User: The target is a GNAT family N-acetyltransferase from Maribacter. Where does a 93-residue minibinder sit on it?

Target: MWPDFPMDFVKLKNDSDGKHFGIFTNEKIVSCISVFIAGDSAQFRKLATQPEYQRKGYAALLIKHVIHICFQMQVKRIWCNARIDKTHFYENFGMTKTNEFFTKADLEFVVMERIL

Starting binder: ERYEVSDESFSVVAYKEGNNLYLSINTPSKRERLKVNASDGSLEIIRLEDGDLRLIAKRGDVRIMMIVSKNNPEDLFDFLSFVRLFFKSDILQ

Modelled complex:
């Protein structure tokens, strides 16, 4: 799940359809996000922060950046597959739960979205 | 320190003067400049062997990084926005 090298992180995620952003300390990736924009809709994926660096605002920085990019690109809807136990975090950024729930890899998810 | 990378489709310049970081980006679609007060910061722009750009902003021990494909130079403006947010954030040490 976590890339071990900053350069490998970006090259492994170098998909022409996606944008990938990382935060690093001491040459180690500590938080990352990917965003995929299609038409007027954007999905962010793989928002993750290493456990030792959680609650330091890194994920918030990444989400704020992605939302800003989406505003600049005139994206009308952002969405993500959120773990059920993390929905409150996303609500801080104006995202709301939809009625789309599912289970994947033994974890429960809900689609969350924000209309821009 | 000053970094300057360009080709026929874009130019990007990054440097520090005094306590300010400057980033200037030009592409066919637009040009944009950023000035941030950052006595403890730096910017780096490195052209990789395949021609892609590695863009780094540092503040203390924390770095933000992205790779911009040489085929998608408009993504440089995403880096500019990222730098603006990074240096305005009070959540990083």
């Amino acid at each position: 799940m976590w890339p071990d090298f900053p350069m490998d992180f970006v090259k492994l995620k170098n998909d022409s359809d996606g944008k990938h952003f990382g935060i690093f300390t001491n040459e180690k990736i500590v938080s990352c996000i990917s965003v995929f924009i299609a038409g007027d809709s954007a999905q962010f994926r793989k928002l993750a922060t290493q456990p030792e660096y959680q609650r330091k605002g890194y994920a918030a920085l990444l989400i704020k950046h992605v939302i800003h990019i989406c505003f600049q690109m005139q994206v009308k809807r952002i969405w993500c597959n959120a773990r059920i136990d993390k929905t409150h975090f996303y609500e801080n950024f104006g995202m709301t739960k939809t009625n789309e729930f599912f289970t994947k890899a033994d974890l429960e998810f809900v689609v969350m979205e924000r209309i821009l | 320190e000053r970094y300057e990378v360009s080709d026929e489709s874009f130019s990007v310049v990054a440097y520090k003067e005094g306590n300010n970081l400057y980033l200037s980006i030009n592409t066919p679609s637009k040009r944009e400049r950023l000035k941030v007060n950052a006595s403890d910061g730096s910017l780096e722009i490195i052209r990789l062997e395949d021609g892609d750009l590695r863009l780094i902003a540092k503040r203390g021990d924390v770095r933000i990084m992205m790779i911009v494909s040489k085929n998608n130079p408009e993504d440089l403006f995403d880096f500019l926005s990222f730098v603006r947010l990074f240096f305005k954030s009070d959540i990083l040490q």

Advisor: Along the target's strand from Lys19 to Thr25 and its helix from Tyr58 to Ile69, with Val10 and Lys11 nearby. All structures and binding outcomes here are computed, not measured.

User: Give a predicted verdict on F86M in the binder's helix: tighter, looser or the same?

Advisor: Much looser. Phe86 only grazes the target's Leu61, yet with methionine no reliable pose emerges. The ring may help brace the binder itself.

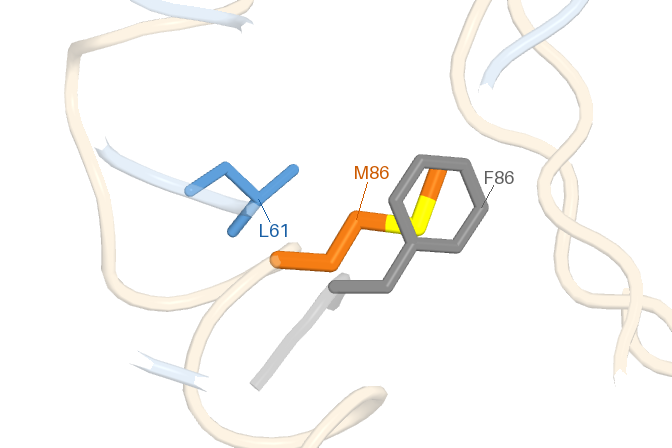
F86M beside the target's Leu61, with the old side chain gray, the new one orange and target residues blue. Here and below, any dashes link polar atoms that lie close in one sampled model; the text follows the consensus of the predictions, so the two can differ.

User: What does M66Y, in the binder's seventh strand, do to the modelled complex's strength?

Advisor: It strengthens it. Like methionine, tyrosine rests against the target's Phe21, but it adds a hydrogen bond to the target's His65. A ring with a polar tip seems to suit these neighbors. This mutant becomes the running best.

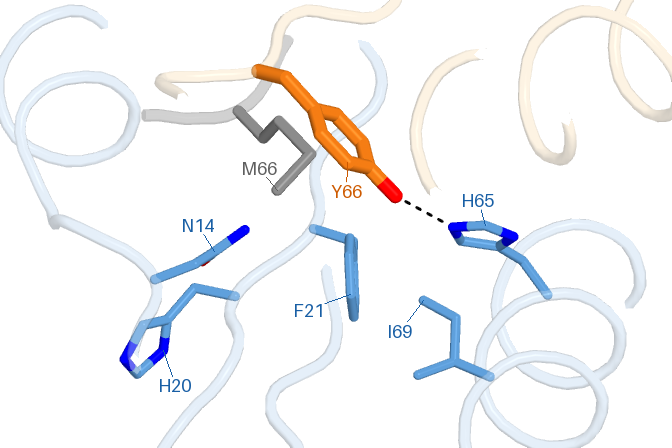
M66Y with the target's Phe21 and His65.

User: Is F82L, in the helix, expected to increase affinity?

Advisor: No, a large decrease is expected. Phe82 nestles against the target's Leu61, Leu62 and His65. The mutant has no dependable pose, perhaps because leucine underfills that space.

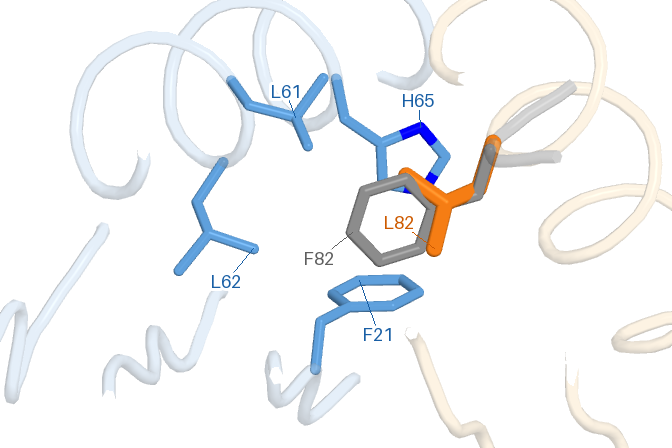
F82L among the target's Phe21, Leu61, Leu62 and His65.

User: Is predicted binding preserved, improved or reduced after L85V, one turn along?

Advisor: Greatly reduced. Leu85 lies against the target's Leu61, Lys64 and His65, whereas the mutant's placement is uncertain. Valine is shorter and less comfortable in helices, and either could matter.

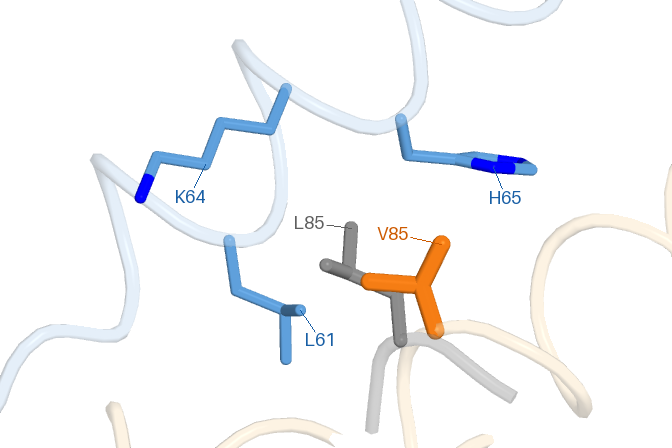
L85V near the target's Leu61, Lys64 and His65.

User: Is M65W, on the seventh strand, predicted to bind more tightly than the running best?

Advisor: No, far less tightly. Met65 touches the target's Val10 and Phe24. Tryptophan gives no convincing pose and is probably too bulky there.

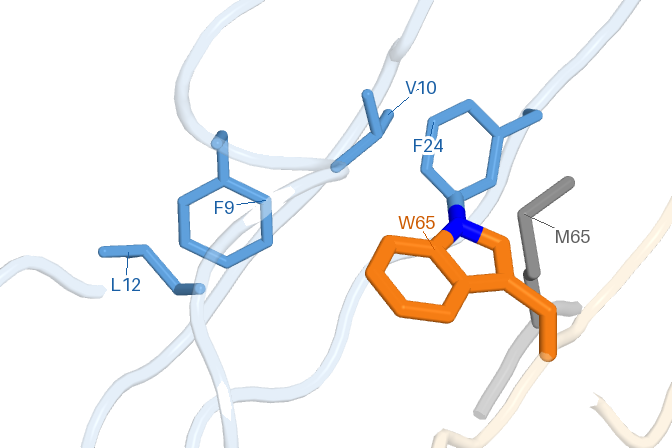
M65W with the target's Val10 and Phe24.

User: Would Y66D/D78E make a stronger or weaker binder in the predictions?

Advisor: Much weaker, with no settled pose. Tyr66 meets the target's Phe21 and His65, while Asp78, in the binder's helix, meets the target's Ile69. Trading a ring for a charge could be costly, but the two changes are not separated.

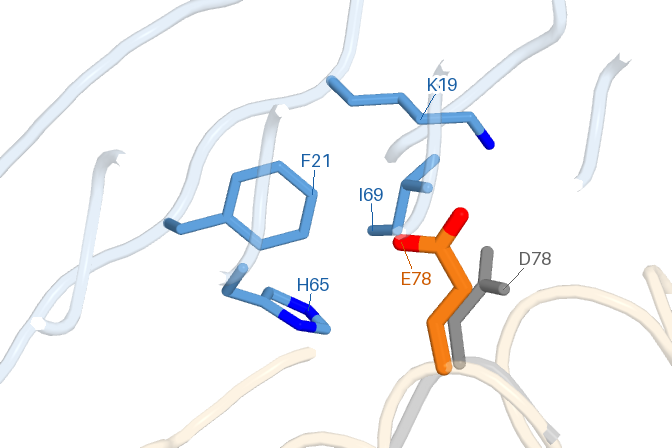
D78E, laid onto the earlier design's pose, near the target's Lys19 and Ile69.

User: Is D75G, in the helix, predicted to be tighter, looser or the same?

Advisor: Looser. Asp75 forms a salt bridge with the target's Lys19, while glycine makes no lasting contact. Glycine may also loosen the helix, and the binder's Tyr66 loses its hydrogen bond.

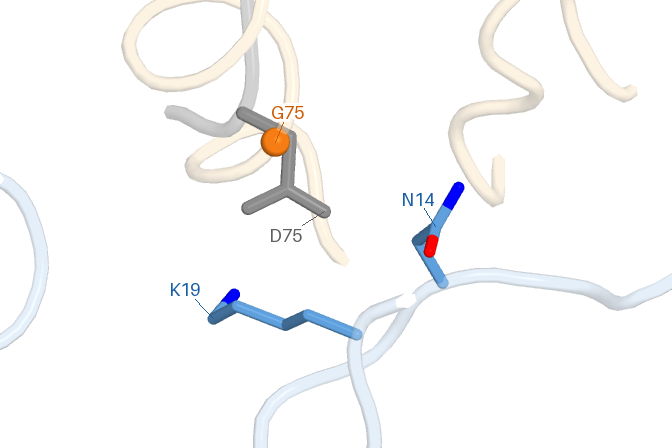
D75G near the target's Asn14 and Lys19.

User: How does M65E affect the complex's predicted strength?

Advisor: It strengthens it. Glutamate keeps methionine's contact with the target's Phe24 but not with Val10, and the binder's Tyr66 loses its hydrogen bond, so the contacts don't explain the gain. M65E joins M66Y in the running best.

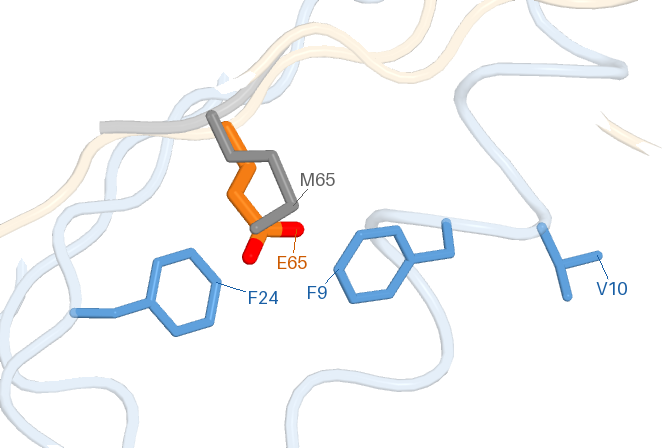
M65E beside the target's Phe9, Val10 and Phe24.

User: Should we expect higher affinity from reverting with Y66M?

Advisor: No, lower. Both residues touch the target's Phe21. Since tyrosine has no hydrogen bond to lose here, its advantage probably comes partly from the ring itself.

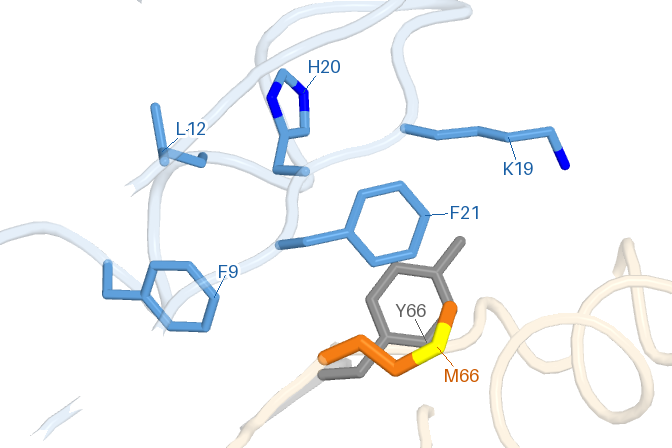
Y66M with the target's Lys19, His20 and Phe21.

User: Does I91L, in the binder's closing loop, preserve, improve or reduce modelled binding?

Advisor: It roughly preserves it. Isoleucine touches the target's Gly57 and Tyr58, leucine only Gly57. Either hydrophobic shape seems acceptable, and the running best keeps isoleucine.

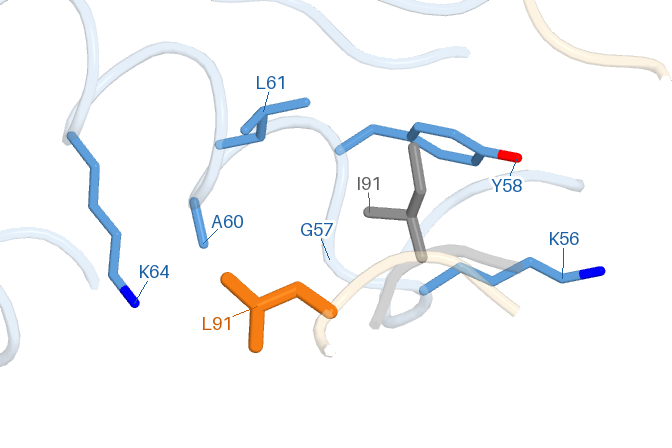
I91L by the target's Gly57, Tyr58 and Leu61.

User: Is D52M, in the sixth strand, expected to bind more tightly than the running best?

Advisor: No, about as tightly. Asp52 just brushes the target's Lys13, and methionine has no steady partner. The binder's Asp50 also loses its salt bridge to that lysine, suggesting this edge matters little. Asp52 stays.

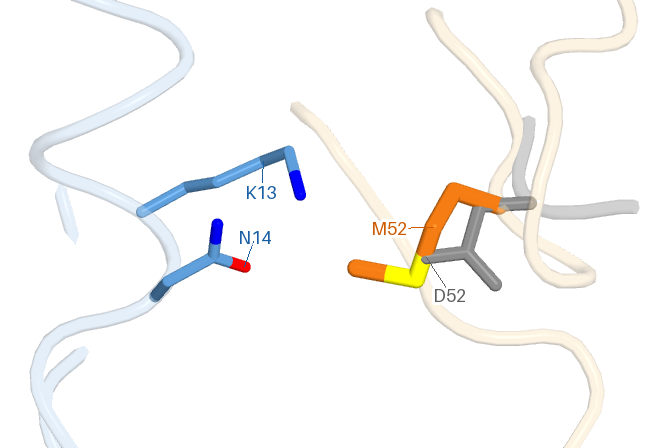
D52M near the target's Lys13 and Asn14.

User: With R54L, on the same strand, would the predicted binder be stronger or weaker?

Advisor: Weaker. Neither arginine nor leucine contacts the target consistently, so the interface offers no explanation.

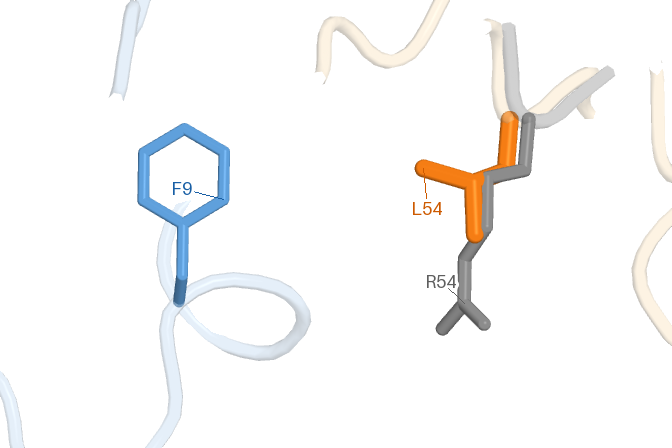
R54L near the target's Phe9.

User: What is the computed verdict on E65A: tighter, looser or the same?

Advisor: Much looser, although alanine, like glutamate, touches the target's Phe24. Taken with methionine and tryptophan, this suggests the position prefers a flexible side chain of medium length.

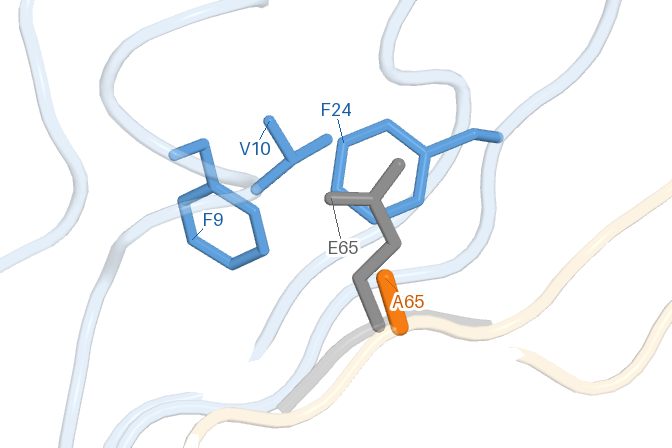
E65A with the target's Phe9, Val10 and Phe24.

User: What does R63K/I64T, on the seventh strand, do to the predicted complex?

Advisor: It weakens it. Lysine keeps arginine's packing and backbone pairing with the target's Phe24, but trades a hydrogen bond to the Asn26 backbone for a salt bridge with Glu27. Ile64 skims the target's Gly22 and Ile23, whereas threonine hydrogen-bonds to the Gly22 backbone. The new polar contacts bring no net gain, and neither change can be singled out.

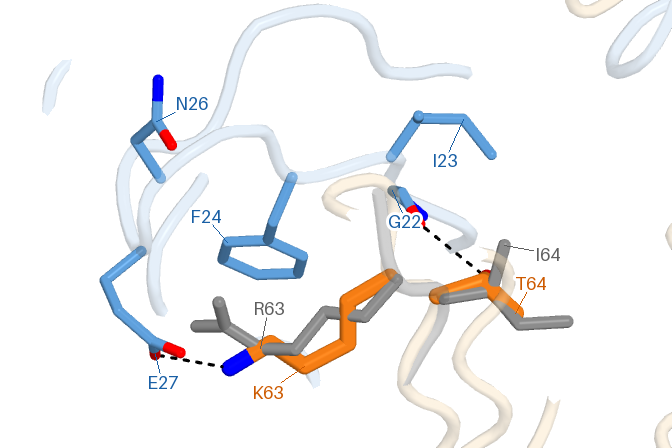
R63K/I64T along the target's Gly22, Ile23, Phe24, Asn26 and Glu27.

User: Is D61E/D78E expected to raise affinity?

Advisor: Yes, an increase is expected. In a binder loop, Asp61's backbone bond with the target's Asn26 gives way to glancing contact. Glu78 keeps aspartate's salt bridge to the target's Lys19 and contact with Ile69, but no longer touches Phe21.

Elsewhere, the binder's Tyr66 regains its hydrogen bond, and its Val62 and Phe86 settle against the target's Ile23 and Leu61, though Asp50 and Asp75 lose their salt bridges. The longer side chains may allow better seating, but neither earns credit alone. Both enter the running best.

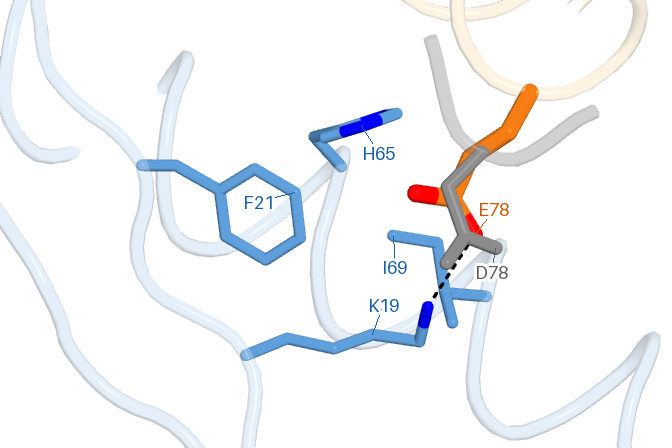
D78E with the target's Lys19, Phe21, His65 and Ile69.

User: Is computed binding preserved, improved or reduced by S81A, in the helix?

Advisor: Sharply reduced. Ser81 hydrogen-bonds to the target's His68, while alanine merely touches it, so the hydroxyl appears important. The binder's Phe86 also loses contact with the target's Leu61.

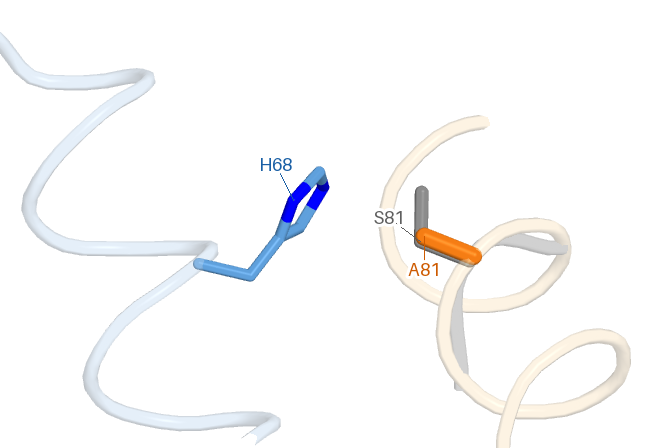
S81A beside the target's His68.

User: Is I64V predicted to bind more tightly than the running best?

Advisor: No, far less tightly. Valine packs against the target's Ile23, which isoleucine only skims, while the binder's Ile91 leaves the target's Tyr58. The contacts hardly explain so large a loss, though isoleucine's extra carbon may support the binder's own packing.

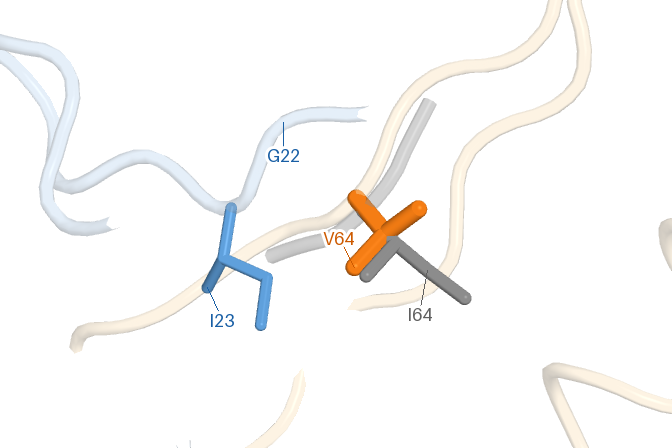
I64V next to the target's Gly22 and Ile23.

User: Which design is best overall?

Advisor: The one carrying D61E/M65E/M66Y/D78E. It has a confidently modelled interface and is predicted to bind far better than the start.

Final binder: ERYEVSDESFSVVAYKEGNNLYLSINTPSKRERLKVNASDGSLEIIRLEDGDLRLIAKRGEVRIEYIVSKNNPEDLFEFLSFVRLFFKSDILQ

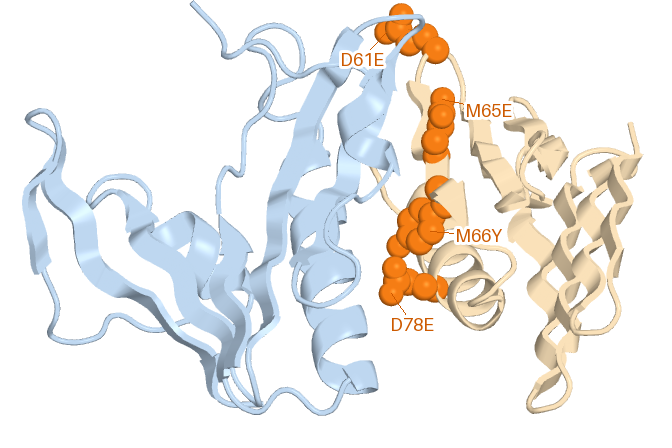
The final complex, with the target pale blue, the binder pale orange and side chains that differ from the start as orange spheres.

User: What does this target want from a binder?

Advisor: The predictions favor a strand and a helix working together. On the binder's strand, Arg63 pairs its backbone with the target's Phe24, position 64 does best as isoleucine, 65 as medium-length glutamate, and 66 as tyrosine against the target's Phe21 and His65.

On the binder's helix, they favor large hydrophobic side chains, Phe82, Leu85 and Phe86, around the target's Leu61. Beside these belong a hydroxyl at 81 for the target's His68 and an acid at 78 for its Lys19, with Glu78 favored in combination with Glu61.

They disfavor trimming those hydrophobic residues, tryptophan or alanine at 65, glycine at 75 and leucine at 54. Binder positions 52 and 91 look more forgiving.